# An antibody Fv on the strands and helices of PqqD

The surface that this antibody Fv covers on coenzyme PQQ synthesis protein D (PqqD), from Nocardioides, has two parts: a set of strands with exposed aliphatic side chains and acidic neighbours, and an adjoining, largely nonpolar helical face. All structures and binding effects described here are inferred by computation, not observed.

Target sequence: MRIVRRPVTDELLIDGELVVLIDDQVLVLSEVASTALHGLVTDVWTSSEDLTACLEASVGLPEEGESAVFALVSSLESAGLVDVDR

Starting design: VH: EVQLVESGGGLVQPGGSLRLSCVASGLSLNEYYPSWVRQAPGKGLEWVSAIEALFGNTYYSDSVKGRFTISRDSSMNTLYLQMDSLRVEDTAVYFCARGHDGGGSYANPGNSPFAYWGQGTLVTVSS VL: QSVVTQPPSVSAAPGQKVTISCSGGSFGGIVFIFSWYQQLPGTAPKLLIYDNNKRPSGIPDRFSGSKSGTSATLDITGLQTGDEADYYCGTYDVSLKSWVFGGGTKLTVL

Predicted starting complex, target first:
């Protein structure tokens, strides 16, 4: 699975949590979601393996870490913050 | 039918401990931000603690930090609050709550408002 | 002290409109997203508004929310005697990494 970050209208990082404006909606991202989005680059595809390694190094992973990362990525996709190539 | 049922409240002396439980049915506590919210008699709502369901990160209000511990048993669909070093000001009805299914599951607690609530369990801390 | 402030009470006659404010004060943090809760006497709170202005399924459109800067409002139109309750705003303070509630507003229908 590969993930690419979509552009947002504006963003602000506050103590490890991103506040993003996408269209006319404000989202406040968790530290985990902010770390994931910060580890992605706009218009550059990243493998899910690389994102998982980034999250493990930054925030750690739960026992079912791969499924937790997939759930997180699906949430970011639903919010319009990333695109996913399956 | 969605149901959250709290238990474990009671009378305890200052400095004592209690463990609260919340069992969910028709609703998963393995999603969003399962939380504890309390209400002292005749007072307003006060958020106490939350756990992020995917990665297990915990959040505490400053009033309870270091004294209370939130935890979860995923297989039993149960949320816990271990309360140690209890004070008179901890006297309240304690509600179990969870975020909205249609809210932002990717988000911090701010995008996961409290959509589901239990009936509450009373904790009385008195000497 | 709460990050946000609500008036302690409001009142209006049946059929009228009432507006309840949730204001970021001088002790306010960094807040962007508001929710509103109704608590009828002797019951658990109920979510009325999320994401500033969205209603969960089953909440009538006579309840509406809006946000301006660090402040929010709840409007209740067509006021009914069954609307007598305590109303709370809730928000997440990014600087405190904490959920916060306003002090609550008691609505009396006269």

Numbering runs sequentially along each chain, without an antibody scheme. Binder residues are labelled heavy or light, and unlabelled residues belong to the target.

At the start, the light chain covers Ile14, Val19, Val26 and Val28 and makes polar contacts with Asp15, Glu17 and Glu31. CDR-H2 rests on the helical face around Val32, Ala71 and Leu72, while CDR-H3 spans from Val28 to Ser75. Each trial modifies the baseline, the best design so far.

## The strands and the Ser30 loop

Trial 1 combines heavy A107M with light V94Y. Heavy Ala107 only grazes Val28, Leu29 and Ser30, and light Val94 rests on Ile14. Predicted affinity decreases sharply, and no reliable pose emerges. Both replacements are bulkier, so crowding is plausible, but either could be responsible.

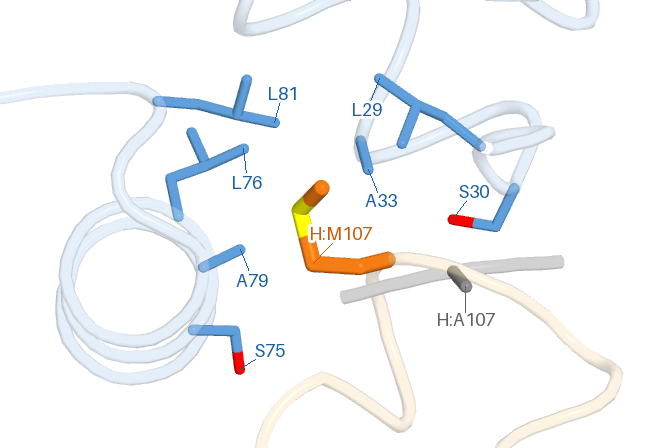
Heavy A107M near target Leu29, Ser30 and Ser75, with the old side chain gray, the new one orange and target residues blue. Throughout, dashed lines are the polar contacts of just the one model drawn; the text counts only contacts that most of the models share.

Trial 2 makes heavy N108D. Heavy Asn108 lies against Val28, sharing a hydrogen bond between their backbones. The substitution is predicted to be beneficial and enters the baseline. Heavy Asp108 bonds to the Val28 backbone through its side chain, while heavy Leu54 gains Ala68 and heavy Tyr106 loses Ser75. A carboxylate is a good acceptor for an exposed backbone NH, which may explain the gain.

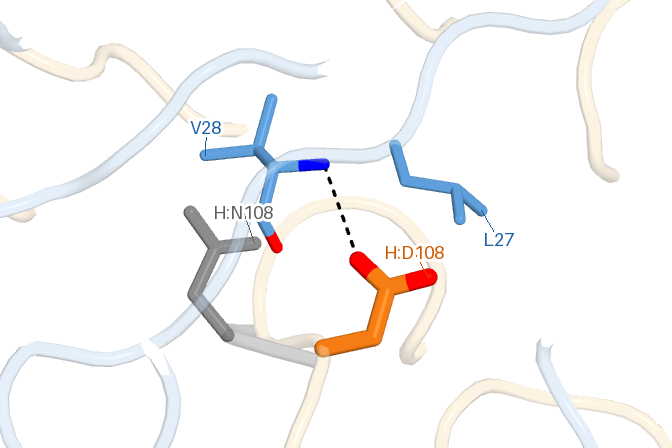
Heavy N108D beside target Leu27 and Val28, with the old binder laid onto the new pose.

In trial 3, heavy Y59L replaces a tyrosine that just brushes Glu17 and Ser30. The change is predicted to be neutral, and the baseline stands. The leucine finds no consistent partner, and heavy Leu54 and heavy Tyr106 lose Ala68 and Ala71, respectively. The peripheral ring seems to contribute little.

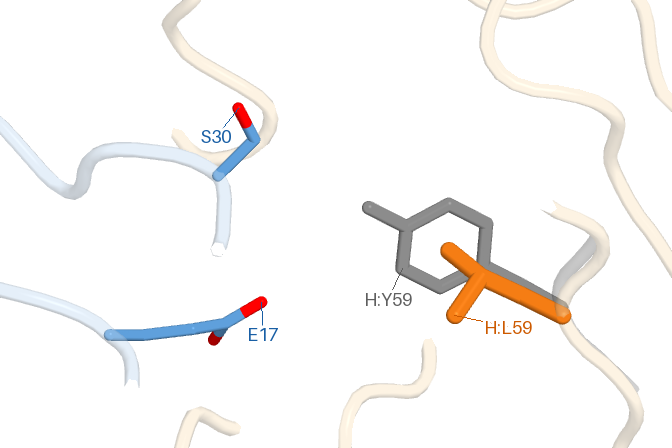
Heavy Y59L with target Glu17 and Ser30.

Trial 4 pairs heavy Y106F with light Y92D. Heavy Tyr106 contacts Ala71, while light Tyr92 lies against Glu17 and Val28 and hydrogen-bonds to the glutamate. The pair scores far below the baseline and cannot be placed with confidence. Aspartate would remove ring packing and bring negative charge near Glu17, a likely penalty, though the hydroxyl lost from heavy Tyr106 may also matter.

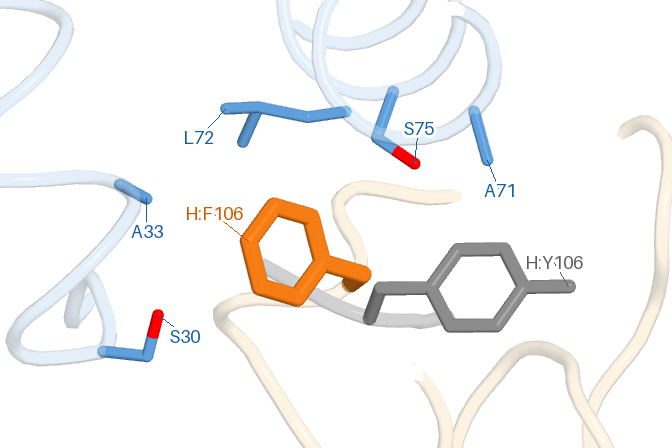
Heavy Y106F near target Ala71, Leu72 and Ser75.

Trial 5 tests light V94K alone, at a valine that now touches both Ile14 and Val28. It is predicted to weaken binding greatly, leaving no dependable pose. Despite the acidic residues nearby, a long, charged side chain is probably a poor fit against these two aliphatic groups.

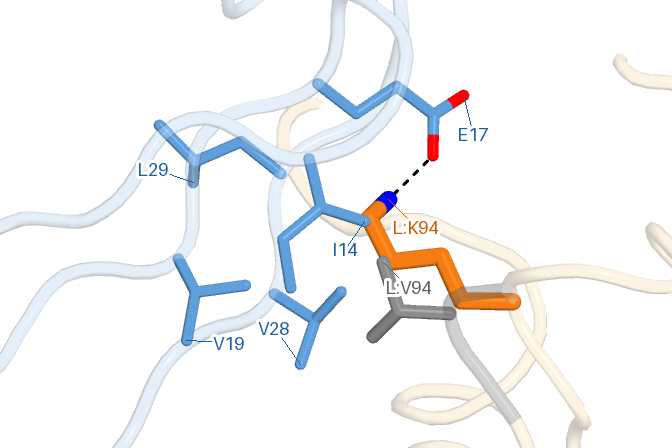
Light V94K among target Ile14, Glu17, Val19 and Val28.

## The helical face and its border

Trial 6 introduces heavy N57L and heavy S105A. Heavy Asn57 skims Val32, and heavy Ser105 hydrogen-bonds to Ser75. Predicted affinity increases, and both substitutions are carried forward.

Heavy Leu57 packs against Val32, whereas heavy Ala105 keeps only a faint contact with Ser75. That serine instead meets the backbone of heavy Ala107 and heavy Tyr106, which leaves Ala71. Heavy Phe55 also reaches Val59. Better nonpolar cover of Val32 and a resettled CDR-H3 are both plausible causes, and the trial does not separate them.

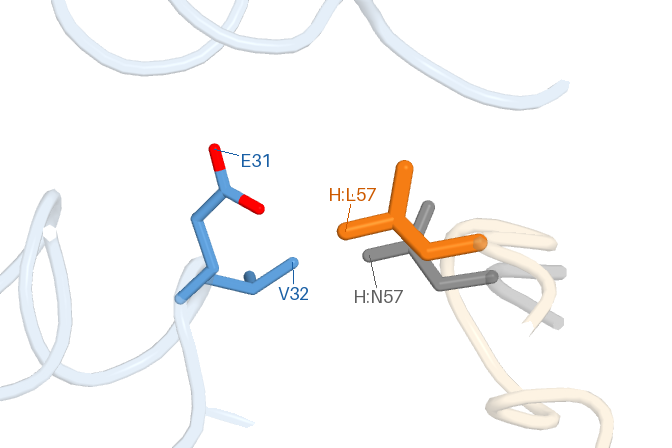
Heavy N57L next to target Glu31 and Val32.

Trial 7, heavy P109G, removes a proline that sits against Leu29 and Ser30. The design scores level with the baseline and is not adopted. Glycine makes no lasting contact, heavy Ala107 loses its hydrogen bonds to Ser30 and Ser75, and heavy Tyr106 leaves Ser75. In exchange, heavy Tyr106 packs on Val28 and heavy Ala105 forms a backbone bond with it. The loop appears to find a comparable arrangement.

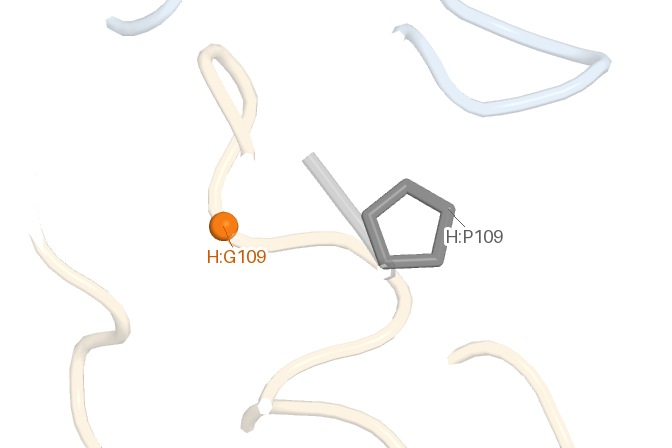
Heavy P109G, with the old binder laid onto the new pose and no target residue close enough to be drawn.

Trial 8 joins heavy L54E to light Y92E. Heavy Leu54 rests on Ala71, and light Tyr92 still engages Glu17 and Val28. The combination is predicted to be strongly deleterious, with no credible pose. One carboxylate would face nonpolar helix surface and the other an acidic residue, so either could be costly.

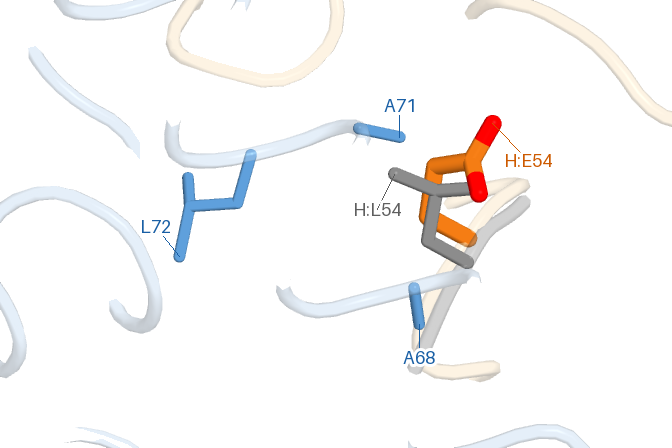
Heavy L54E facing target Ala68, Ala71 and Leu72.

Trial 9 makes heavy A107L and heavy G110W. Heavy Ala107 touches Ser75 and uses its backbone to bond with both Ser30 and Ser75, while heavy Gly110 lies at the fringe of Val28. This design scores below the baseline.

The leucine reaches Leu27 and Ala79 but gives up those bonds, and the tryptophan merely grazes Glu17. Heavy Asp108 also loses its bond to Val28, and heavy Phe55 loses Val59. Added bulk at one or both positions may displace the loop, costing more than the new packing returns.

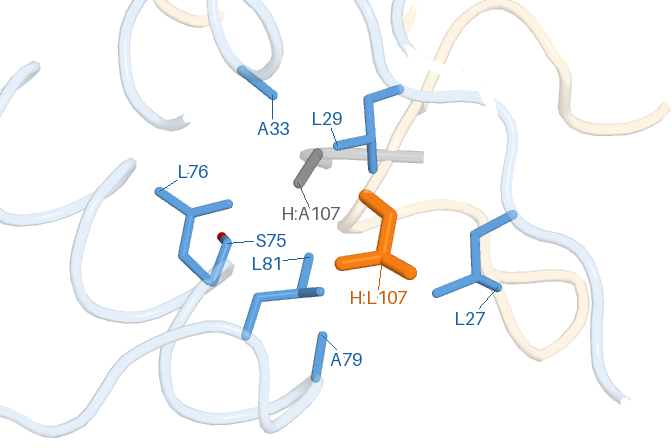
Heavy A107L among target Leu27, Leu29, Ser75 and Ala79.

In trial 10, heavy F55L accompanies heavy G103W. Heavy Phe55 nestles among Val32, Val59, Pro62, Ala68 and Leu72, whereas heavy Gly103 has only glancing contact with Ser75 and Ser78. Predicted affinity decreases steeply, and the pose becomes uncertain. Leucine may underfill the hydrophobic hollow, tryptophan may crowd the helix, or both.

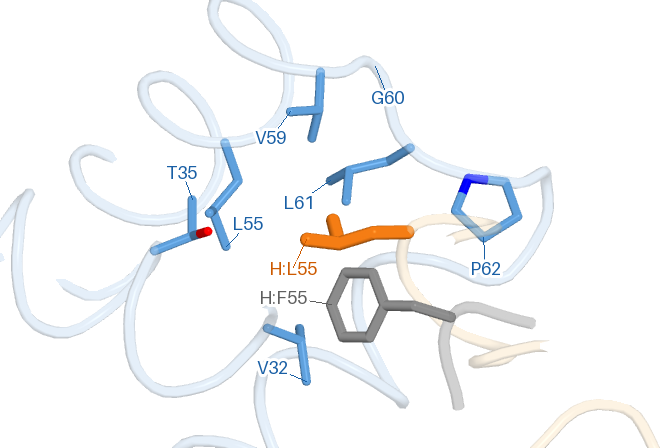
Heavy F55L near target Val32, Leu55, Val59 and Pro62.

## The span from helices to strands

Trial 11 combines heavy E52L, at a glutamate that brushes Val32, with heavy P109T, at the proline against Leu29 and Ser30. Together they are predicted to weaken binding substantially.

The pose shifts, with heavy Leu52 on Ser30, heavy Thr109 on Leu27 and Val28, and light Ile33 on Val26. Heavy Phe55 loses Val59, heavy Tyr106 loses Ser75, and heavy Ala107 loses its bond to Ser30. Since glycine is tolerated at heavy position 109, losing proline alone is an unlikely explanation. The branched threonine or the change at heavy position 52 may disturb the fit.

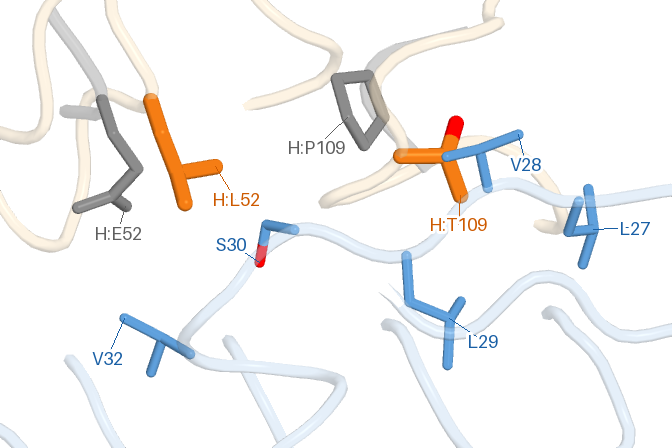
Heavy P109T and heavy E52L with target Leu27, Val28, Leu29, Ser30 and Val32.

Trial 12 makes heavy L54I and light F32K. Heavy Leu54 contacts Ala71, and light Phe32 spreads across Val19, Val26 and Val28. The result scores well below the baseline. The isoleucine still touches Ala71 and adds Ala68, but the lysine holds no steady contact. Losing the aromatic cover over the valines is the likelier cause, although neither substitution is tested alone.

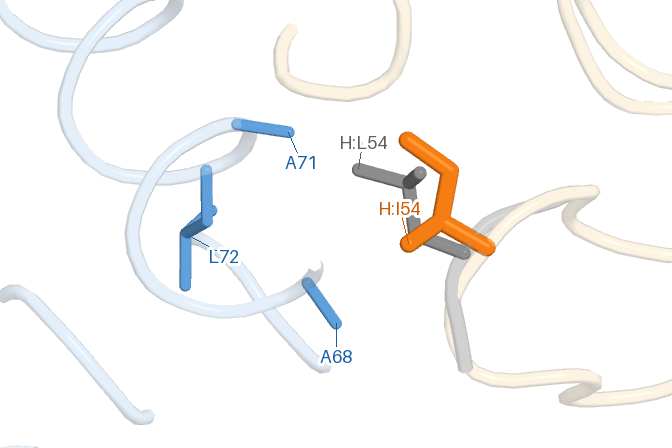
Heavy L54I beside target Ala68, Ala71 and Leu72.

Trial 13 pairs heavy G104V with heavy A115G. The backbone of heavy Gly104 hydrogen-bonds to Ser75, and heavy Ala115 has no regular contact with the target. The pair is predicted to strengthen binding and becomes part of the baseline.

Heavy Val104 packs against Ser75 and Ala79, heavy Tyr106 regains Ala71, and heavy Gly115 remains out of contact. Small helix side chains plausibly leave room for a compact hydrophobic group, though an indirect effect of heavy A115G cannot be excluded.

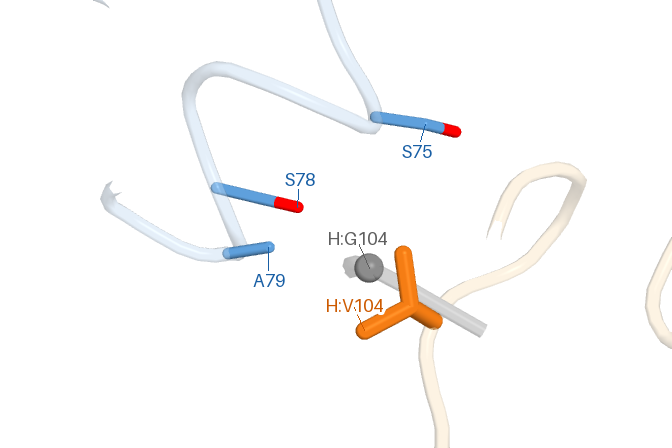
Heavy G104V with target Ser75, Ser78 and Ala79.

## CDR-L3 and the Ile14 patch

Trial 14 introduces light V94I and light S95K. Light Val94 lies against Ile14 and Val28, and light Ser95 scarcely reaches Asp15. Predicted affinity is essentially unchanged, so the baseline stays. Isoleucine keeps both contacts and the new lysine remains marginal, while light Lys97 gains a salt bridge to Glu17. A similar branched, nonpolar side chain seems to serve about as well as valine.

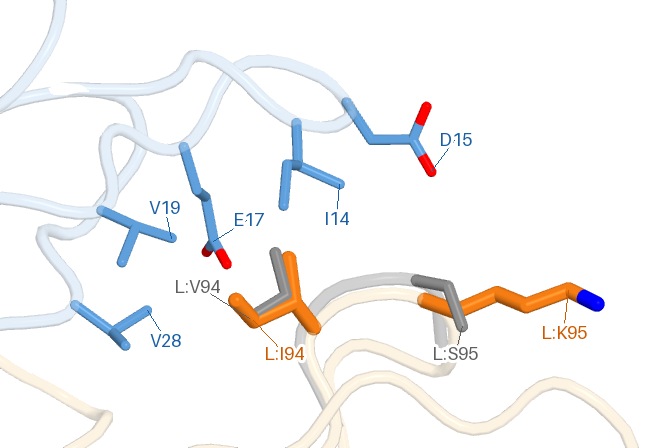
Light V94I and light S95K near target Ile14, Asp15, Glu17 and Val28.

Trial 15 applies light V94E to the same valine on Ile14 and Val28. The substitution is predicted to be highly deleterious. Glutamate still touches both, and heavy Phe55 picks up Leu55, but the new carboxylate presses close to Glu17. Repulsion probably contributes. Because lysine also fares badly here, placing either charge against this nonpolar patch may be the more general problem.

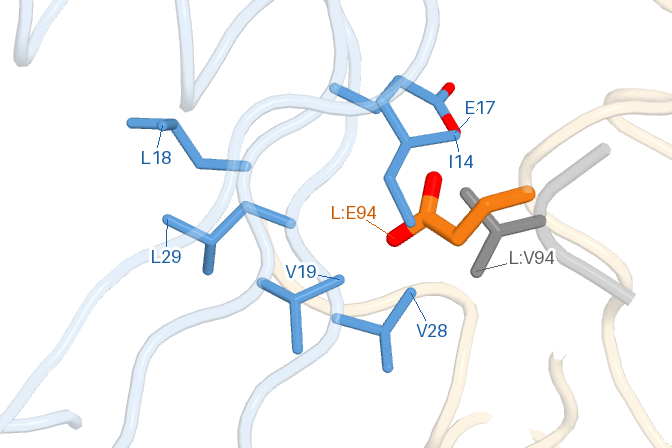
Light V94E among target Ile14, Glu17, Val19 and Val28.

## The interface as a whole

The best design comes from trial 13 and carries heavy N57L, G104V, S105A, N108D and A115G, with the light chain unchanged. It scores far above the starting design, and its predicted interface is moderately confident.

Final design: VH: EVQLVESGGGLVQPGGSLRLSCVASGLSLNEYYPSWVRQAPGKGLEWVSAIEALFGLTYYSDSVKGRFTISRDSSMNTLYLQMDSLRVEDTAVYFCARGHDGGVAYADPGNSPFGYWGQGTLVTVSS VL: QSVVTQPPSVSAAPGQKVTISCSGGSFGGIVFIFSWYQQLPGTAPKLLIYDNNKRPSGIPDRFSGSKSGTSATLDITGLQTGDEADYYCGTYDVSLKSWVFGGGTKLTVL

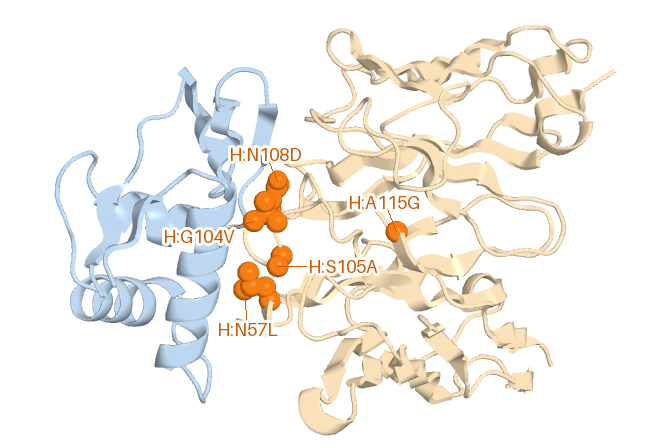
The final complex, with the target pale blue, the binder pale orange and side chains that differ from the start shown as orange spheres.

On the helical face, the predictions favor nonpolar cover: an aliphatic side chain at heavy 54, an aromatic ring at heavy 55, leucine at heavy 57 against Val32, and valine at heavy 104 against Ser75 and Ala79. Heavy Tyr106 completes this surface. Along Val28 and Ser30 they favor hydrogen bonds to the target's backbone, from aspartate at heavy 108 and the main chain of a small residue at heavy 107.

On the strands, they favor phenylalanine at light 32, tyrosine at light 92 for Glu17 and Val28, and valine or isoleucine at light 94, with light Lys97 meeting Glu31. They disfavor charge on the hydrophobic patches, acidic groups beside Glu17, and large side chains at heavy 103, 107 and 110. Many of these preferences rest on paired substitutions, and the clearest single-position evidence is for aspartate at heavy 108 and against charge at light 94.